Student: The target is a bacterial phosphoesterase.

Target sequence: MALIGIMADSHDNKAGVLAATRVFRDRQIELLLHAGDYIAPFNAGWMADVGVPMIGVFGNNDGEKFGLVARFSDLGEIHRAPYRFEHADHKFLMLHEPDEVAALAASGFYDVIVYGHTHEIDIREGETLVINPGETGGWTTGRSTVALLDTASMSVEIIDLDV

Starting minibinder: SNEELTEEELEAKVEKLVERLLEKMSEKDGDFEEKLKSLSKEELKAFMAKVRRRFRAVINVFPEAEDEEILLDQFDDLFDDFFEMINR

This is the structural model for those sequences.
Amino acid sequence: MALIGIMADSHDNKAGVLAATRVFRDRQIELLLHAGDYIAPFNAGWMADVGVPMIGVFGNNDGEKFGLVARFSDLGEIHRAPYRFEHADHKFLMLHEPDEVAALAASGFYDVIVYGHTHEIDIREGETLVINPGETGGWTTGRSTVALLDTASMSVEIIDLDV
Amino acid sequence: SNEELTEEELEAKVEKLVERLLEKMSEKDGDFEEKLKSLSKEELKAFMAKVRRRFRAVINVFPEAEDEEILLDQFDDLFDDFFEMINR
Repeated sequence: MALIGIMADSHDNKAGVLAATRVFRDRQIELLLHAGDYIAPFNAGWMADVGVPMIGVFGNNDGEKFGLVARFSDLGEIHRAPYRFEHADHKFLMLHEPDEVAALAASGFYDVIVYGHTHEIDIREGETLVINPGETGGWTTGRSTVALLDTASMSVEIIDLDV
Repeated sequence: SNEELTEEELEAKVEKLVERLLEKMSEKDGDFEEKLKSLSKEELKAFMAKVRRRFRAVINVFPEAEDEEILLDQFDDLFDDFFEMINR
């Protein structure tokens, strides 16, 4: 099973973050991606039970960057966007803001682009798969979501969180 | 442009910050040294590994983060965990 958990824009919603963690653990993801806007460092405690590494980027509302890096250090890494990595023989790009997504997807250099910021679910299929998981916090839309990516099939499932 | 640290520079910074943290805790809690000694070797090693990992993580992202007080404020949760260990 090669599932990647993907979340963004959790915005300090404890219930949303705990629900996301529960889904990710139950689905036995192997890697967690967080595309930014956590906001506060104490969110790390809510995610501790996920049991797998996290790769994150900062969002535009993440002002306590020292605290975020410090508190999340047992779980994973948080980087400045753009952040590039390889996983399961696929090239990933993590962003927070949407401004360059279309151009970077068109470049052909990446297999997957993950972004956040807009709080809107956005799945674009093609040579580059583009994923915005929506907002885990649900504050803007009333809909708390995460995404699951199966790297074997490159299929994406959006999960509505019960918050 | 010279924000990267060698592993030696990173380790030296981490060890200095660890020493400063322990001094600060001893100043705040006169029983701190006795409380440290009450941990098993395994517990102390695990706690100190978490402390060092956290300092390394912050310095890797922010190598010019030299305000020790702001950095030390990020350890409140680890201190809570420490005190729970010694109360068992």

Tutor: The structures and outcomes here all come from computation, not from measurement.

Student: Say we mutate F to L at position 62 of the binder. Gain, loss, or no real change?

Tutor: A predicted loss. The binder's F62 sits in a loop, packed against the target's F58, K65 and F66. With L, no reliable complex emerges. L is still hydrophobic, but probably cannot replace a broad ring among aromatic neighbours.

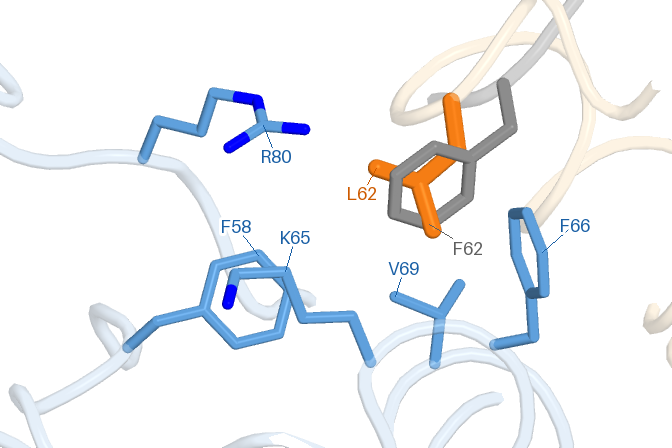
F to L at position 62 near target F58, K65 and F66, with the old side chain gray, the new one orange and target residues blue. Dashes in these pictures mark polar contacts in a single prediction; a bond that most other predictions lack is treated as absent in the text.

Student: True or false: R to K at position 20 would outperform the starting design.

Tutor: True in the prediction, so this mutant becomes the working design. Neither residue, in helix 1, keeps contact with the target, so the interface does not explain the gain.

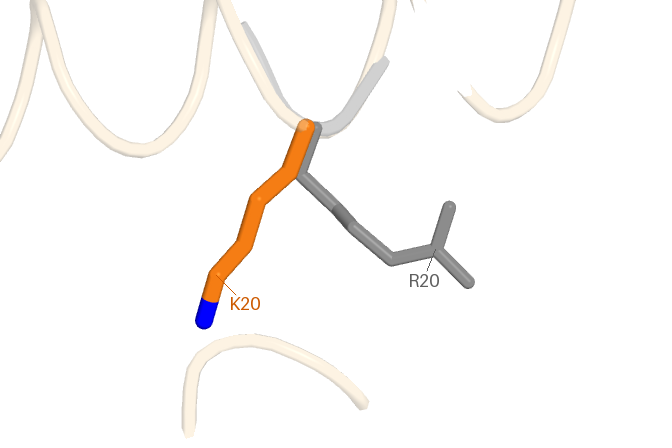
R to K at position 20, with the old binder laid onto the new pose and no target residue close enough to draw.

Student: Could F to E at position 62 boost binding?

Tutor: No, predicted binding falls sharply. F62 lies against the target's F58, K65, F66 and R80, while the mutant has no dependable pose. Despite the positive residues nearby, this site seems to need a ring more than a negative charge.

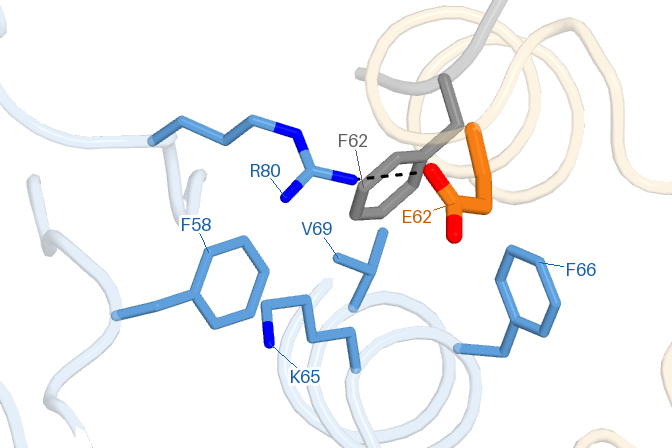
F to E at position 62, with target F58, K65, F66 and R80.

Student: Would V to W at position 61 give me a better binder?

Tutor: No, a worse one is predicted. V61, in helix 3, rests on the target's V69 and makes a backbone hydrogen bond with its R80. The mutant's placement is uncertain; W may be too bulky here.

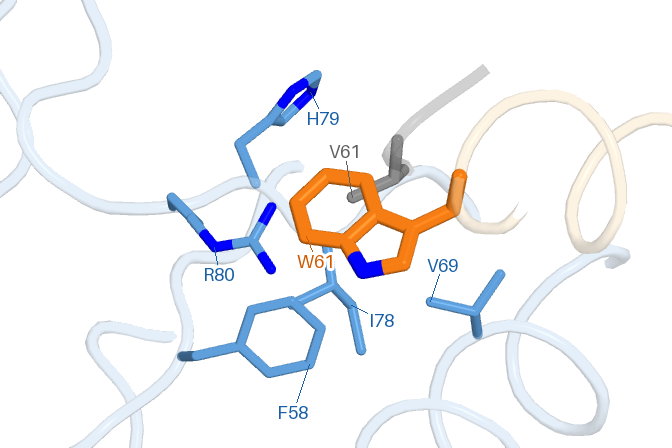
V to W at position 61, with target F58, V69 and R80.

Student: What would you expect from S to E at position 26?

Tutor: Stronger predicted binding, and the mutation joins the working design. Neither residue has a lasting target contact. E may suit helix 1 better than S, but the contacts offer no explanation.

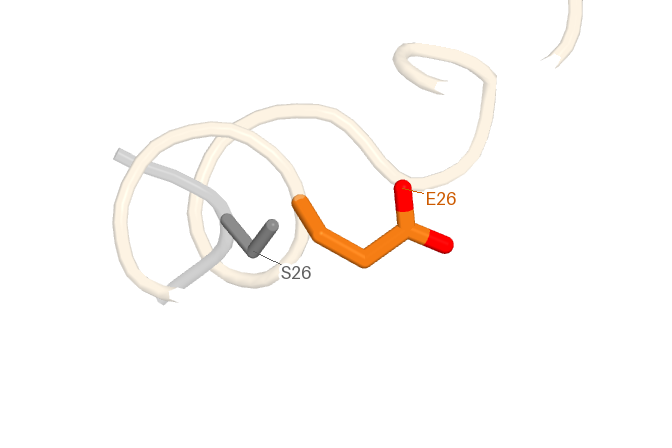
S to E at position 26, with no target residue near enough to show.

Student: Say we combine F to S at position 62, E to D at position 69 and Q to N at position 74. Gain, loss, or neither?

Tutor: A large predicted loss. The binder's E69 only grazes target F66, and its Q74 brushes F66, G67 and A70. The mutant has no convincing pose. Losing the F62 ring is a plausible cause, given the earlier mutants, but the three effects cannot be separated.

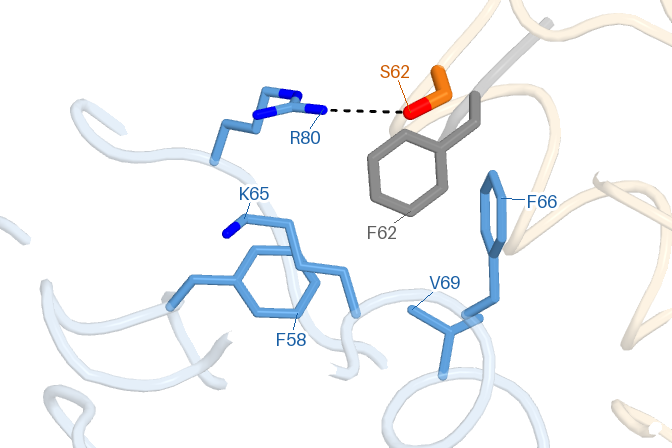
F to S at position 62, with target F58, K65, F66 and R80.

Student: True or false: D to N at position 77 would beat the working design.

Tutor: False, it is predicted to fall far behind. D77, in helix 4, forms a salt bridge with the target's R71. N has a similar shape but no charge, and the complex becomes uncertain, suggesting that the charge matters.

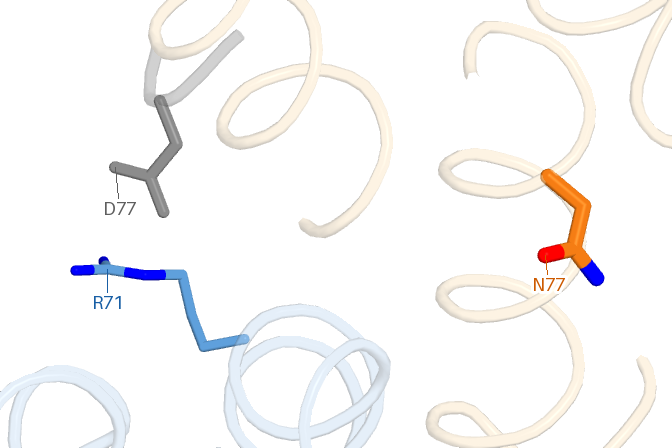
D to N at position 77 beside target R71, with the mutant laid onto the earlier pose.

Student: Could D to E at position 73 strengthen binding?

Tutor: No, predicted binding drops steeply. The binder's D73, in helix 4, touches target F66 and hydrogen-bonds to the backbone of G67. E keeps the charge and adds a carbon, yet no trustworthy pose results. The extra length may fit poorly in this setting.

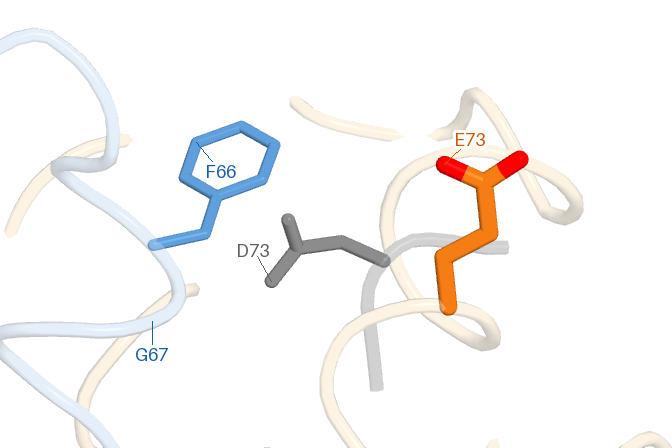
D to E at position 73 near target F66 and G67, with the mutant laid onto the earlier pose.

Student: Would I get a better binder from D to E at position 73, Q to V at position 74 and D to E at position 81 together?

Tutor: Yes, a far better one by prediction, and all three enter the working design. E73 hydrogen-bonds to the target backbone at K65, F66 and G67, and lies against F66 and E64, despite sharing the latter's charge. V74 settles on target A70, which Q only brushed. E81 reaches target R71 for a salt bridge, where D had no stable contact. The binder's D77 also packs against R71, while its R53 leaves target S73 and its V61 leaves F58.

E73 hurt on its own, so its value apparently depends on the accompanying mutations. No single one can take the credit.

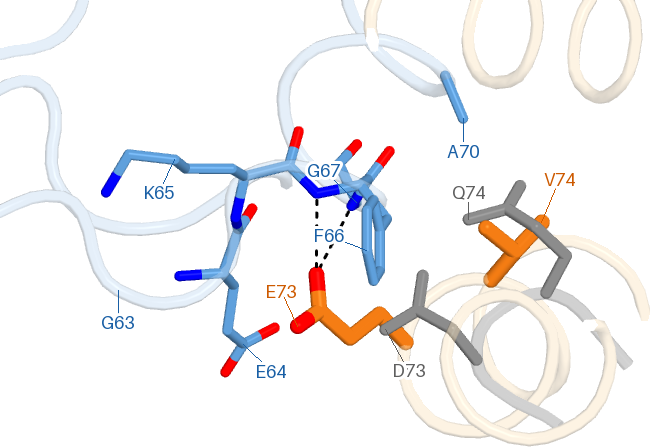
D to E at position 73 and Q to V at position 74, with target E64, K65, F66, G67 and A70.

Student: What should R to W at position 54 do to binding?

Tutor: Probably nothing, by prediction, so R stays. R54, in helix 3, touches target A70 but sits near the similarly positive R71. W removes that charge, packs against both and hydrogen-bonds to the A70 backbone. However, the binder's V74 loses A70 and its E81 loses the salt bridge, so the changes may cancel.

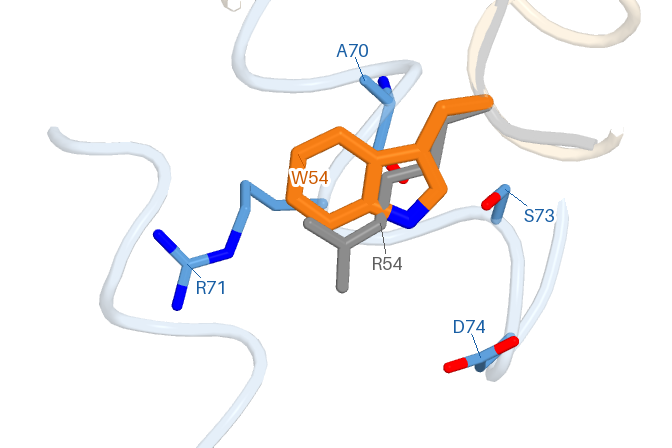
R to W at position 54, with target A70 and R71.

Student: Say we put in E to H at position 73. Gain, loss, or no change?

Tutor: A computed loss. H still touches target F66, but gives up the backbone hydrogen bonds, which likely suit a carboxylate better. The binder's I70 also loses F66, though its R53 regains target S73.

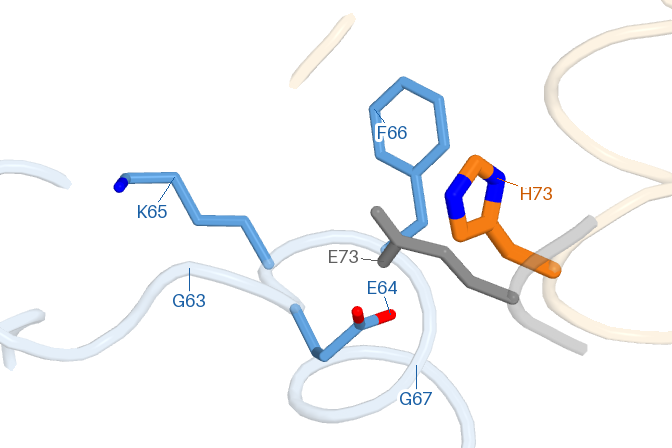
E to H at position 73, with target E64, K65, F66 and G67.

Student: True or false: L to T at position 10, R to W at position 54 and F to L at position 82 would together outperform the working design.

Tutor: False, they are predicted to underperform. Positions 10 and 82 have no steady target contact before or after, and W54, like R, touches A70. The binder's K50 gains a salt bridge with target D74, but its E69 loses F66 and its V74 loses A70. Its D77 stops packing against R71, touches G67 and nears the negative E64. W54 alone was neutral, so the other mutations may disturb the binder's fold, though neither is isolated.

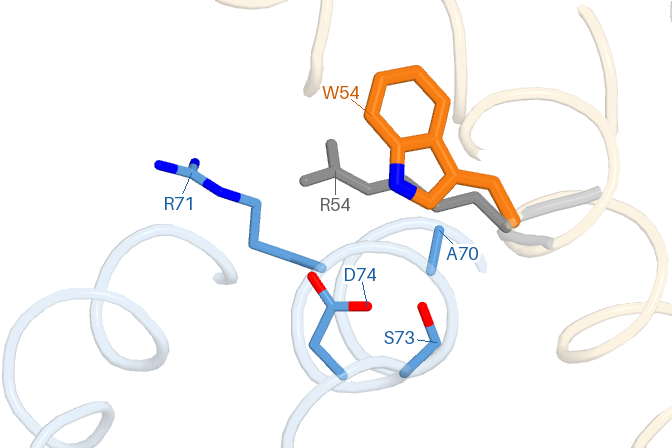
R to W at position 54, one of the combined mutations, with target A70 and R71.

Student: Could R to L at position 54, F to L at position 62 and D to V at position 77 boost binding?

Tutor: No, the predicted drop is large, with no credible pose. The mutant gives up both the ring against target F58, K65 and F66 and a charge facing R71. Each loss hurt separately before; what L54 does beside A70 remains unknown.

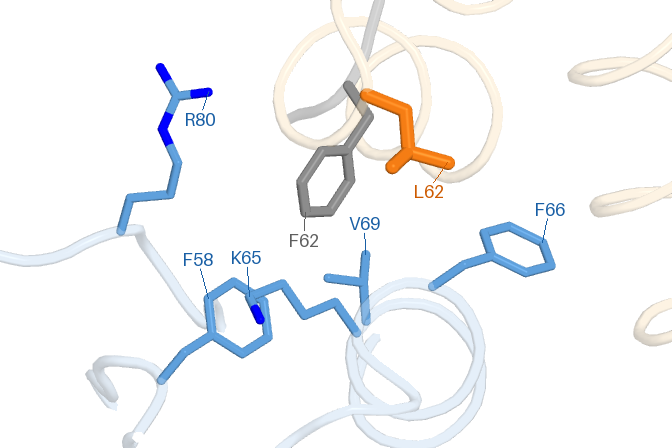
F to L at position 62, one of the combined mutations, with target F58, K65 and F66.

Student: Would E to F at position 73 make a better binder?

Tutor: No, a much worse one is expected. F packs against target E64 and F66, but its ring cannot accept the backbone hydrogen bonds. The binder's I70 and R53 shift as they did with H. Packing alone appears insufficient here.

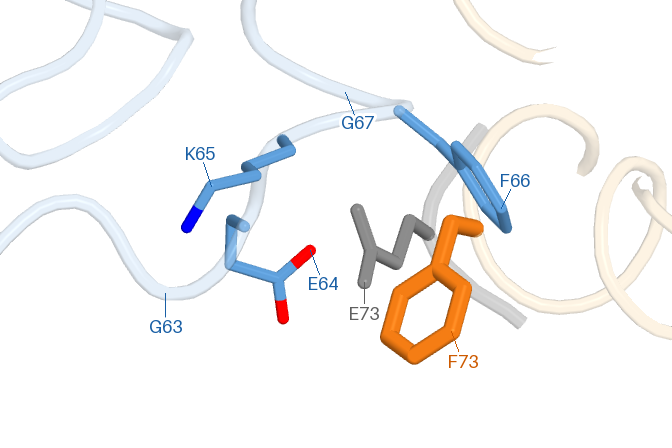
E to F at position 73, with target E64, K65, F66 and G67.

Student: What do you expect of F to H at position 75?

Tutor: About the same predicted binding, so F stays. Although this position is in helix 4, neither side chain holds a target contact.

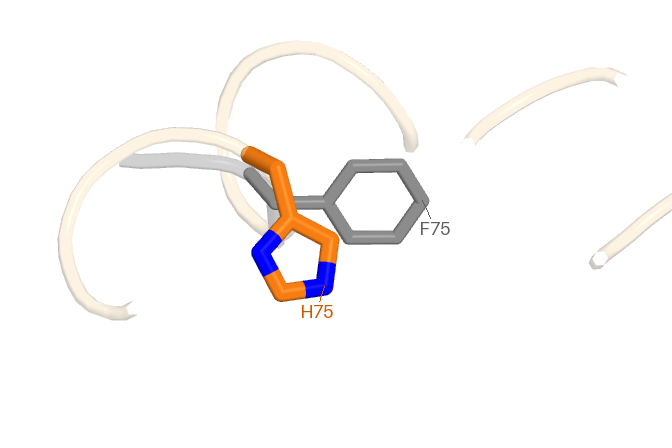
F to H at position 75, with no target residue within drawing range.

Student: Say we mutate E to Q at position 81. Gain, loss, or neither?

Tutor: A large predicted loss, and the pose becomes unreliable. Q has the length of E but cannot form its salt bridge with target R71. As at position 77, the charge seems to be what counts.

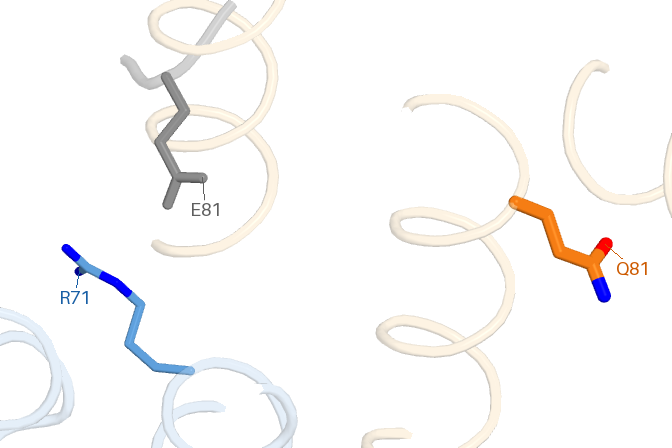
E to Q at position 81 beside target R71, with the mutant laid onto the earlier pose.

Student: True or false: E to V at position 73 would beat the working design.

Tutor: False, it trails far behind in the prediction. V keeps contact with target F66 but loses the backbone hydrogen bonds. The binder's I70 and V74 lose F66 and A70 respectively, while its R53 picks up target S73. Relieving the like-charge contact with E64 apparently does not compensate.

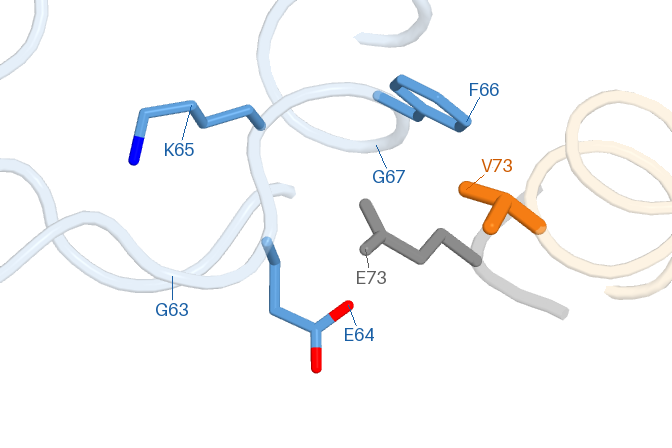
E to V at position 73, with target E64, K65, F66 and G67.

Student: Could R to H at position 53 improve binding?

Tutor: No, predicted binding weakens greatly. R53, in helix 3, forms a salt bridge with the target's D74. H is shorter and mostly uncharged, which may be why no well-defined complex appears.

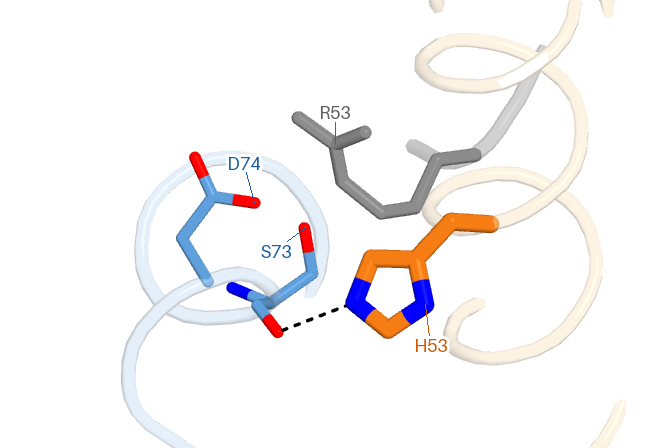
R to H at position 53, with target S73 and D74.

Student: Which design comes out best, and what does this target want?

Tutor: The working design, with K20, E26, E73, V74 and E81, is predicted to bind far better than the start, with a confidently modelled interface.

Final sequence: SNEELTEEELEAKVEKLVEKLLEKMEEKDGDFEEKLKSLSKEELKAFMAKVRRRFRAVINVFPEAEDEEILLEVFDDLFDEFFEMINR

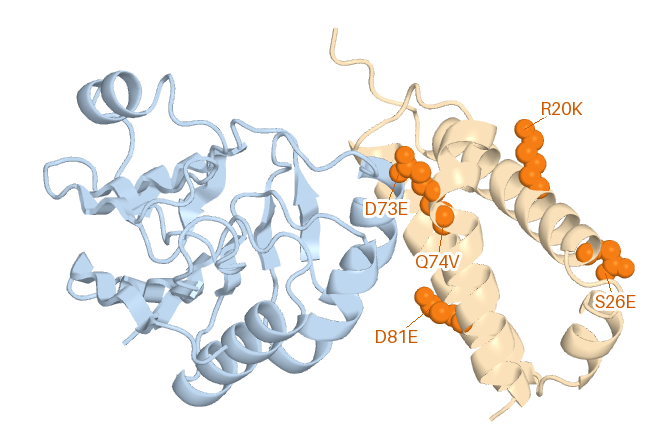
The final complex, with the target pale blue, the binder pale orange and side chains that differ from the start as orange spheres.

The predictions favor hydrophobic cover for the target's F58, F66, V69 and A70: an aromatic F at binder position 62, compact valines at 58, 61 and 74, and A65 and I70 against F66. They favor opposite charges around that patch, with binder R53 facing target D74, and binder D77 and E81 facing target R71. At binder position 73 they favor E hydrogen-bonding to the target backbone from K65 to G67, though that benefit appears only alongside V74 and E81.

Binder positions 54 and 75 tolerate W and H respectively. The predictions disfavor replacing the ring at 62, putting bulky W at 61, removing the charge at 53, 77 or 81, and trading the hydrogen bonds at 73 for packing alone.